Researcher: The target is a YokE-like PH domain-containing protein from Macrococcus.

Target sequence: MSELFNENELSPSEKRGPGVVGTIEFQMGDQTEFTGEYMPTNKRFFMIVDMNGQPYQRVMSYDEIKGVEVEDDAVIVEFSIGKIKMRDIGNGTAQVFADFVNEHIK

Starting minibinder: PSPREVKEVRRRIAIAILKAFLPPEPEYDAMIDRLMELHRRLEERPTQADVDEATRIIDDFEAQ

A model of the two together, with the target as the first chain:
């Protein structure tokens, strides 16, 4: 599964961490499905979503991430707008991602 | 409102919230809060007034 993250987004001393690519489900009770990527770095957290061929991106500090849970082979990341599930992860490992992000939000 | 209309508006709300969240623009915080409340209300007890309000907010957002 191809990445959405662009290496040019990194600052000079920034190192990418263990990202995940999969299907984004916004948990508001409806089936809203888009391809997305979470790319945590040693400094920041990137969220990228392809919405009908249009890429959208938010760069966050780790204090904007309330937590990451692993459910089977999916991740649930809690942002200010609620929990967003990524399933069918085709690039990366849910537990490796979750451990990395949770270490950085503490 | 019909079940189909409610389902479509709830879908549009979710997409609009996500689109407004992804760019780091604090000016959308109030819109996001209102859409999240309308989504909750439409899940509990759909009304045509809530459908119409959500549609207006989303249409205005998408016209920018």
């Amino acid at each position: 599964m191809s990445e959405l993250f662009n290496e040019n987004e990194l600052s000079p001393s920034e190192k990418r961490g263990p990202g995940v690519v999969g299907t984004i489900e916004f948990q508001m009770g409806d089936q809203t499905e888009f391809t997305g990527e979470y790319m945590p770095t040693n400094k920041r957290f990137f969220m990228i979503v392809d919405m009908n061929g249009q890429p959208y991106q938010r760069v966050m500090s780790y204090d904007e991430i309330k937590g990451v849970e692993v459910e089977d082979d999916a991740v649930i990341v809690e942002f200010s707008i609620g929990k967003i599930k990524m399933r069918d992860i085709g690039n990366g490992t849910a537990q490796v991602f979750a451990d990395f992000v949770n270490e950085h939000i503490k | 409102p019909s079940p189909r209309e409610v389902k479509e508006v709830r879908r549009r709300i979710a997409i609009a919230i996500l689109k407004a969240f992804l760019p780091p623009e604090p000016e959308y915080d109030a819109m996001i809060d209102r859409l999240m409340e309308l989504h909750r209300r439409l899940e509990e007890r759909p009304t045509q007034a809530d459908v119409d309000e959500a549609t207006r907010i989303i249409d205005d957002f998408e016209a920018q």

Modeller: All structures here, and all verdicts on whether an edit strengthens, weakens or preserves binding, are computed rather than measured.

Researcher: Is P24S in the binder a favourable change for binding the target?

Modeller: Yes, it is predicted to be favourable, and it becomes the incumbent, the design that edits build on. Pro24, in the binder's loop after helix 1, only grazes target Arg58. Serine rests against that arginine and hydrogen bonds to it. The closer contact may help, as may freeing the backbone from proline's ring.

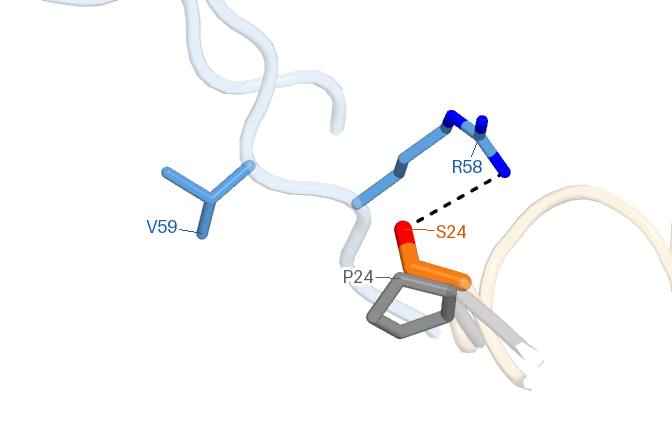
P24S beside target Arg58 and Val59, with the old side chain gray, the new one orange and target residues blue. Throughout, dashed lines are the polar contacts of just the one model drawn; the text follows the consensus of the predictions, so the two can differ.

Researcher: Would the binder bind better or worse after R11E+I15V+F21D?

Modeller: Far worse, by prediction, with no reliable bound arrangement. In the incumbent's helix 1, Arg11 brushes target Thr32, Ile15 lies against Thr32 and Phe34, and Phe21 nestles among target Arg58, Phe79 and Ile81. Putting a charged aspartate in that largely greasy site is a plausible cause, though the edits cannot be separated.

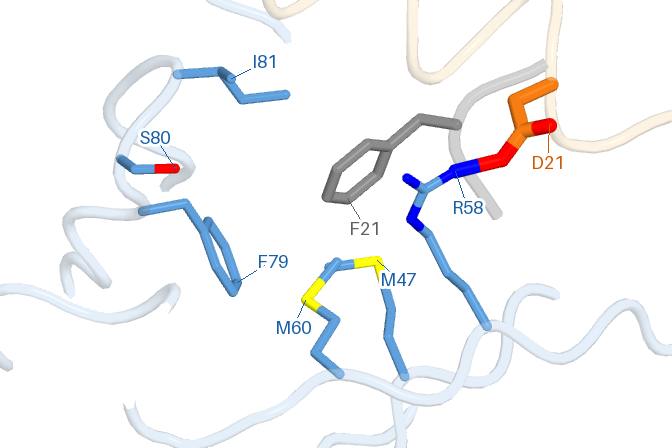
F21D among target Met47, Arg58, Phe79 and Ile81.

Researcher: Does R11Q+A14Y improve binding?

Modeller: No, it makes predicted binding much worse. On helix 1, Gln11 only skims target Asp30 and Thr32. Binder Ala14 sits against target Phe26, and tyrosine extends to Met28 as well. Meanwhile, binder Met36 loses its contact with Met28, and binder His39 its hydrogen bond to that residue's backbone. The large ring may crowd helix 2 away.

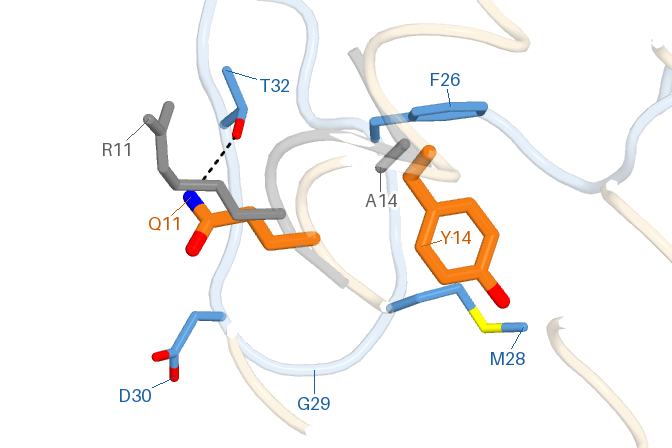
R11Q+A14Y near target Phe26, Met28, Asp30 and Thr32.

Researcher: Is binding lower or higher after F21Y+I32K?

Modeller: Lower, in the prediction. Binder Tyr21 keeps the phenylalanine's contacts and adds a hydrogen bond to target Arg58. On helix 2, however, Ile32, which lightly touches target Ile81, becomes a lysine close to that same arginine. Repulsion between the positive charges could outweigh the new bond, although the tyrosine may carry its own cost.

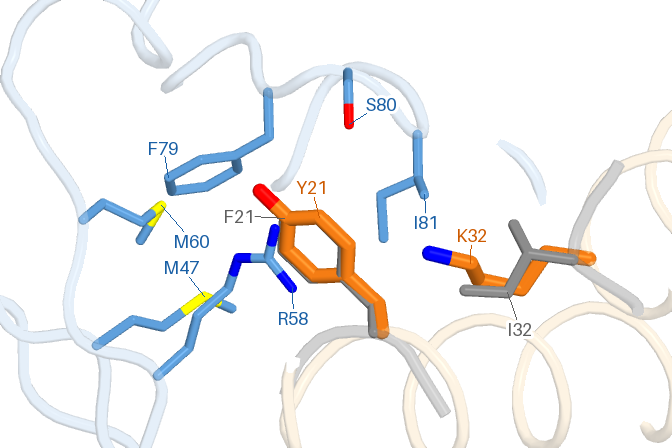
F21Y+I32K around target Arg58, Phe79 and Ile81.

Researcher: Does L18K+L22Q compromise binding relative to the incumbent?

Modeller: Yes, severely by prediction, and no trustworthy complex emerges. Both leucines belong to helix 1, where Leu18 meets target Phe34 and Met51, and Leu22 meets target Met47, Val49 and Tyr56. Lysine and glutamine would have to shed water to occupy this hydrophobic surface, probably with little compensation.

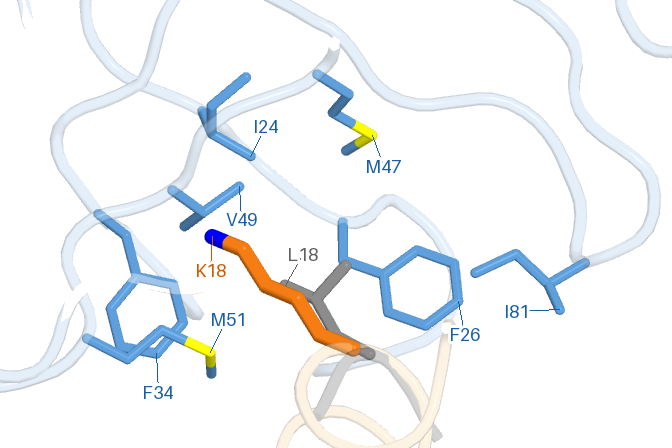
L18K overlaid on the incumbent's pose, near target Phe26, Phe34 and Met51.

Researcher: Does R10K+R11S+F21V retain, exceed or fall short of the incumbent's binding?

Modeller: It is expected to fall far short, and its placement is uncertain. Binder Arg10 and Arg11 make only glancing contact with target Met28 and Thr32, respectively, so suspicion falls on the loss of binder Phe21. Valine is hydrophobic, but probably too short to span target Arg58, Phe79 and Ile81.

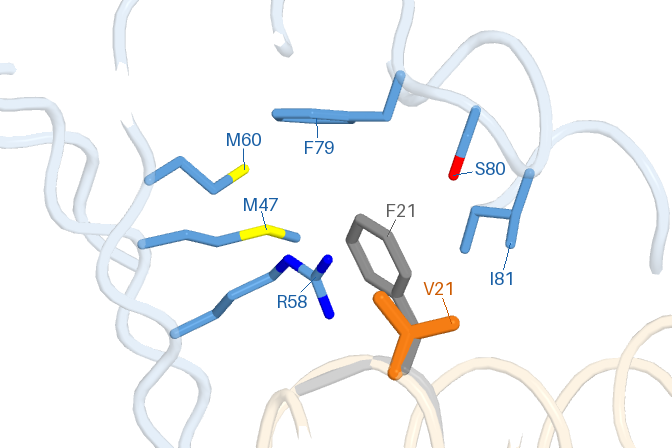
F21V overlaid on the incumbent's pose, with target Arg58, Phe79 and Ile81.

Researcher: Would you call L22P+P23E a favourable change?

Modeller: No, it is modelled as highly unfavourable, with no dependable docking. At the end of helix 1, Leu22 covers target Met47, Val49 and Tyr56, while Pro23 just reaches target Gln57. Proline at 22 removes the leucine's reach and may distort the helix. The glutamate's share is unclear.

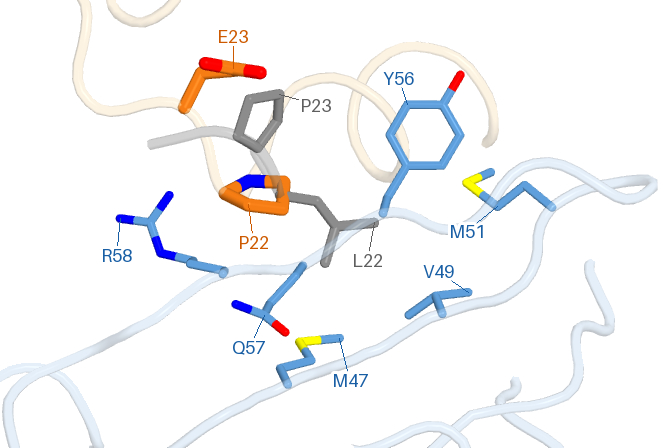
L22P+P23E overlaid on the incumbent's pose, by target Met47, Val49, Tyr56 and Gln57.

Researcher: Would binding be better or worse with F21Y+L22N?

Modeller: Much worse, according to the prediction, which cannot place the binder with confidence. Tyrosine at binder position 21 keeps its contacts in the round with I32K, so asparagine is the likelier problem. It offers a polar amide where target Met47, Val49 and Tyr56 otherwise meet a hydrocarbon side chain.

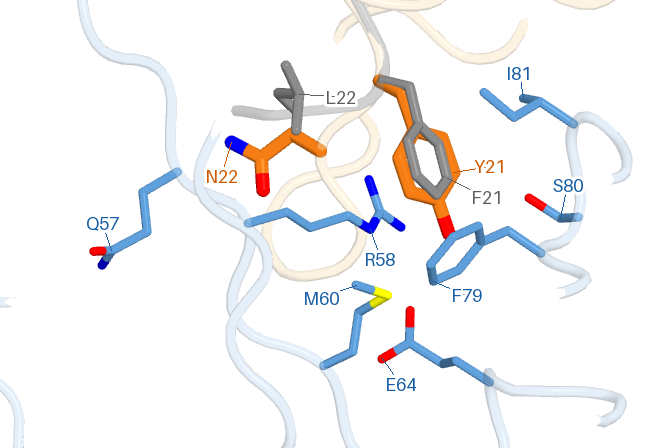
F21Y+L22N overlaid on the incumbent's pose, near target Gln57, Arg58, Phe79 and Ile81.

Researcher: Does P23S+S24W improve binding?

Modeller: No, it is predicted to be roughly neutral, so the incumbent stays. Binder position 23 trades a faint contact with target Gln57 for one with Tyr56. Trp24 gives up the serine's hydrogen bond but lies against target Arg58 and Val59, while binder Met36 loses target Met28. Gains and losses may cancel, and that hydrogen bond appears replaceable.

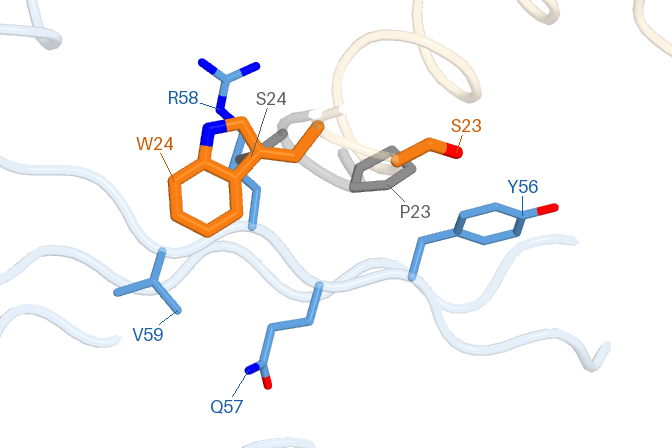
P23S+S24W alongside target Tyr56, Gln57, Arg58 and Val59.

Researcher: Is binding lower or higher after M36L+H39F?

Modeller: Higher, as computed, and both helix 2 edits join the incumbent. Leu36 keeps the methionine's contact with target Ile81 but not Met28. Phe39 forfeits histidine's hydrogen bond to the target Met28 backbone and rests on Gln27 and Met28. Elsewhere, binder Arg10 settles against Met28 as binder Ile17 leaves it, and binder Arg11 gains target Gln31. Nonpolar packing may suit this target loop better than the hydrogen bond, but neither edit can claim the gain alone.

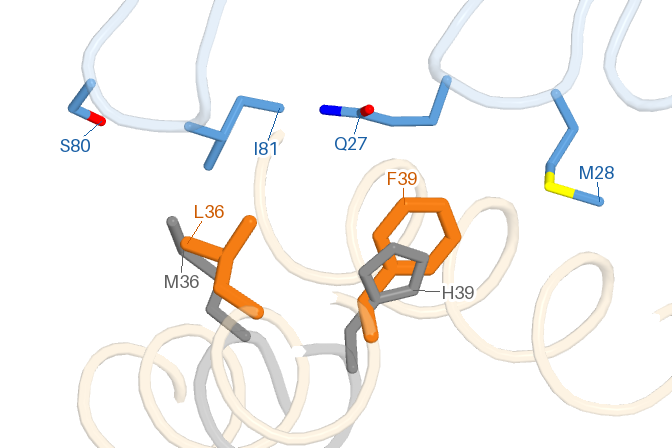
M36L+H39F with target Gln27, Met28 and Ile81.

Researcher: Does K7L+K19F compromise binding?

Modeller: Yes, predicted binding drops sharply, and the binder sits differently. On helix 1, Lys7 brushes target Met28 and Gln31, whereas leucine finds no lasting partner. Binder Lys19 leans on target Met51, but Phe19 meets Met47, Val49, Tyr56, Gln57 and Arg58. Much of that surface normally holds binder Leu22, so the ring may be competing for it and shifting the helix.

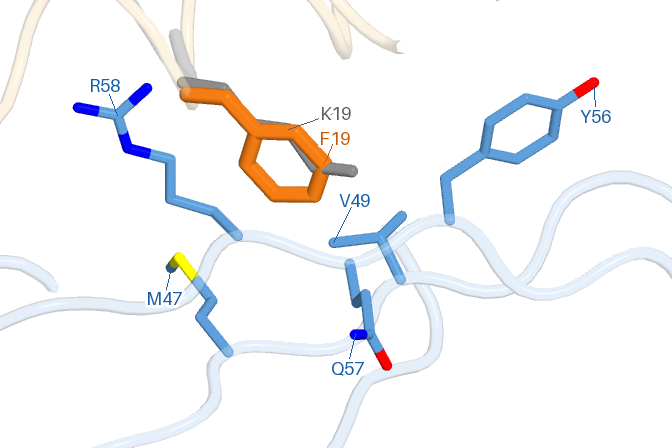
K19F near target Met47, Val49 and Tyr56, with the old binder overlaid on the new pose.

Researcher: Does R10K+P23M+V51Y retain, exceed or fall short of the incumbent's binding?

Modeller: It exceeds it in the prediction, and all three edits carry forward. Binder Lys10 keeps the arginine's contact with target Met28. At the end of helix 1, Met23 exchanges proline's slight touch on target Gln57 for packing against Tyr56, which binder Lys19 now reaches too. Position 51, on helix 3, has no stable target contact before or after. A flexible methionine covering the Tyr56 ring is a plausible explanation, though it is not isolated.

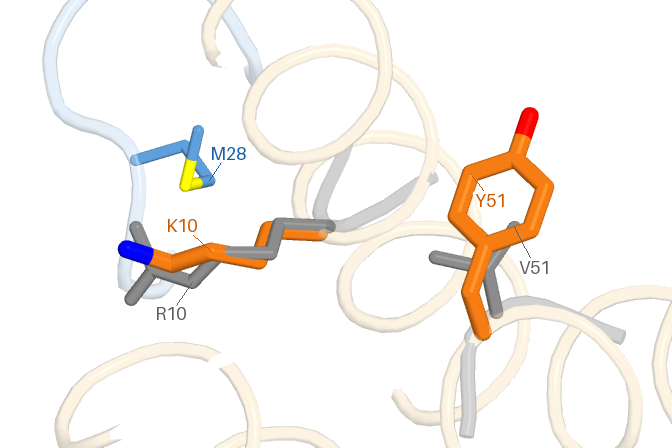
R10K+V51Y shown with target Met28.

Researcher: Is I15A+L22I a favourable change?

Modeller: No, the prediction is strongly unfavourable. Binder Ala15 loses the isoleucine's contact with target Phe34 and merely skims Thr32 and Met51. Binder Ile22 keeps target Val49 and Tyr56 but swaps Met47 for Gln57. Binder Lys10 and Arg11 also lose their packing. Both new side chains are nonpolar, which suggests that size and shape matter too.

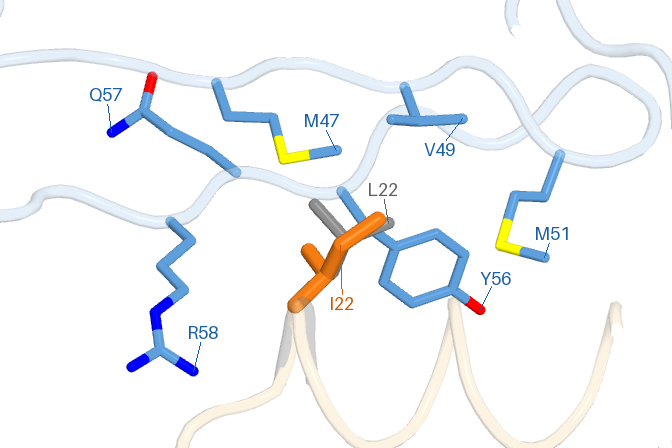
L22I among target Met47, Val49, Tyr56 and Gln57.

Researcher: Would the binder bind better or worse after I32W+F39Y?

Modeller: Far worse, as modelled. On helix 2, Trp32 makes fuller contact with target Ile81 than isoleucine does, and Tyr39 stays against target Gln27 and Met28. Binder Arg11 loses target Gln31, but the contacts do not explain so large a drop.

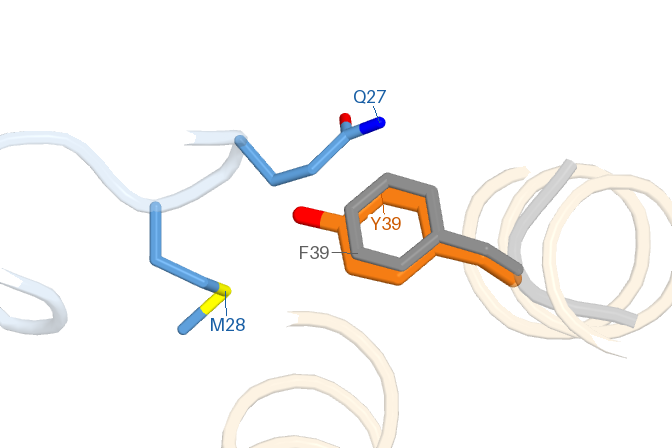
F39Y beside target Gln27 and Met28.

Researcher: Does L36H improve binding?

Modeller: No, it is expected to weaken it. In this incumbent, Leu36 only grazes target Gln27 and Ile81. Histidine presses against target Met28 and Ile81 and hydrogen bonds to the Ile81 backbone. Binder Ile17 regains Met28, but binder Lys10 loses it, and binder Phe39 loses Gln27. Burying a polar ring and disturbing those neighbours may cost more than the bond returns.

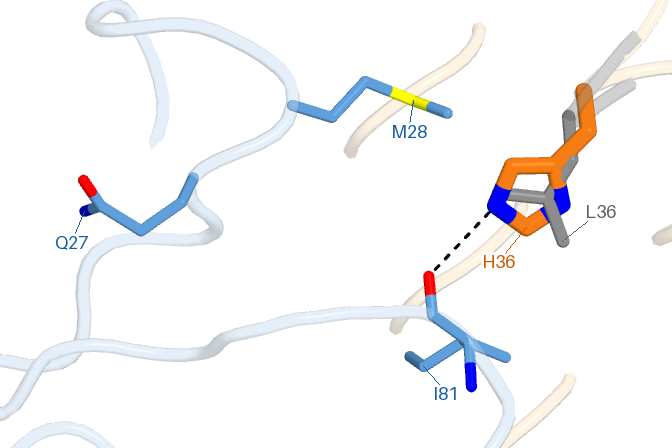
L36H with target Gln27, Met28 and Ile81.

Researcher: Is binding lower or higher after F21D+L22H?

Modeller: Far lower by prediction, with no convincing bound structure. Binder Phe21 and Leu22 together cover target Met47, Val49, Tyr56, Arg58, Phe79 and Ile81. Aspartate could in principle pair with Arg58, but two polar replacements probably sacrifice too much hydrophobic contact.

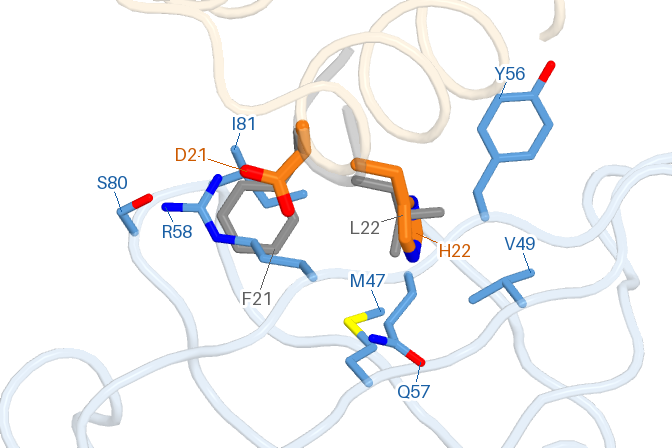
F21D+L22H overlaid on the incumbent's pose, by target Met47, Val49, Tyr56 and Arg58.

Researcher: Does A14Y alone compromise binding?

Modeller: Yes, the computed loss is large. Binder Tyr14 keeps target Phe26, hydrogen bonds to its backbone and reaches Thr32. Yet binder Arg11 loses target Gln31, and binder Phe39 loses target Gln27. As in the round with R11Q, a helix 2 contact suffers, suggesting that alanine's small size lets both helices sit close to the target.

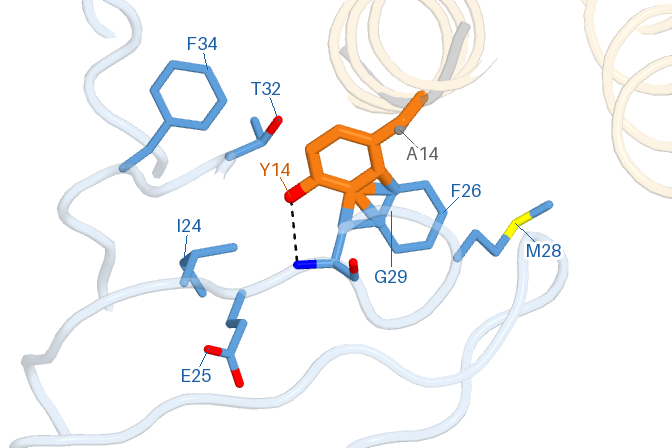
A14Y near target Phe26, Met28, Thr32 and Phe34.

Researcher: Which design is best overall?

Modeller: The one carrying R10K+P23M+P24S+M36L+H39F+V51Y, which is predicted to bind far better than the start.

Its sequence: PSPREVKEVKRRIAIAILKAFLMSEPEYDAMIDRLLELFRRLEERPTQADYDEATRIIDDFEAQ

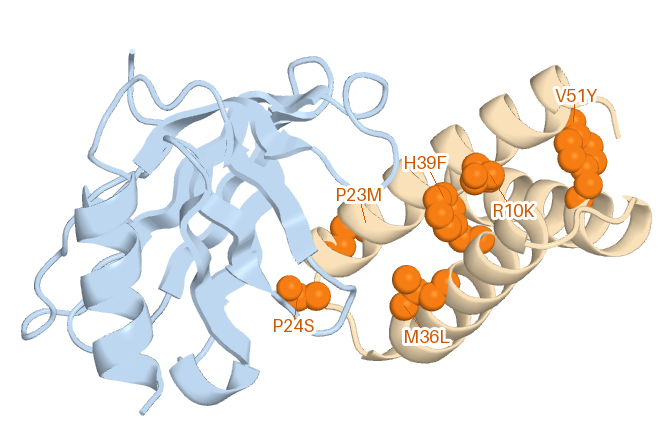
The final complex, with the target pale blue, the binder pale orange and side chains that differ from the start as orange spheres.

Researcher: What does this target want from a binder?

Modeller: The predictions favour a closely fitted hydrophobic face on helix 1. Binder Phe21 supplies a ring for target Met47, Arg58, Phe79 and Ile81, plus a backbone hydrogen bond to Arg58. Binder Leu22 fits target Met47, Val49 and Tyr56. Binder Ile15 and Leu18 cover target Phe34, while binder Ile17 and a small Ala14 meet target Phe26.

Around that core, they favour serine over proline at binder position 24, beside target Arg58. As parts of combined edits, they also favour binder Met23 against target Tyr56, and nonpolar Leu36 and Phe39 on helix 2, the latter against target Gln27 and Met28.

They disfavour tyrosine at binder position 14, histidine at 36, and combinations that shrink the core side chains or make them polar. Combined edits also suggest caution with lysine or tryptophan at 32, phenylalanine at 19 and tyrosine at 39. An extra hydrogen bond is no guarantee of a predicted gain, especially when existing packing is lost with it.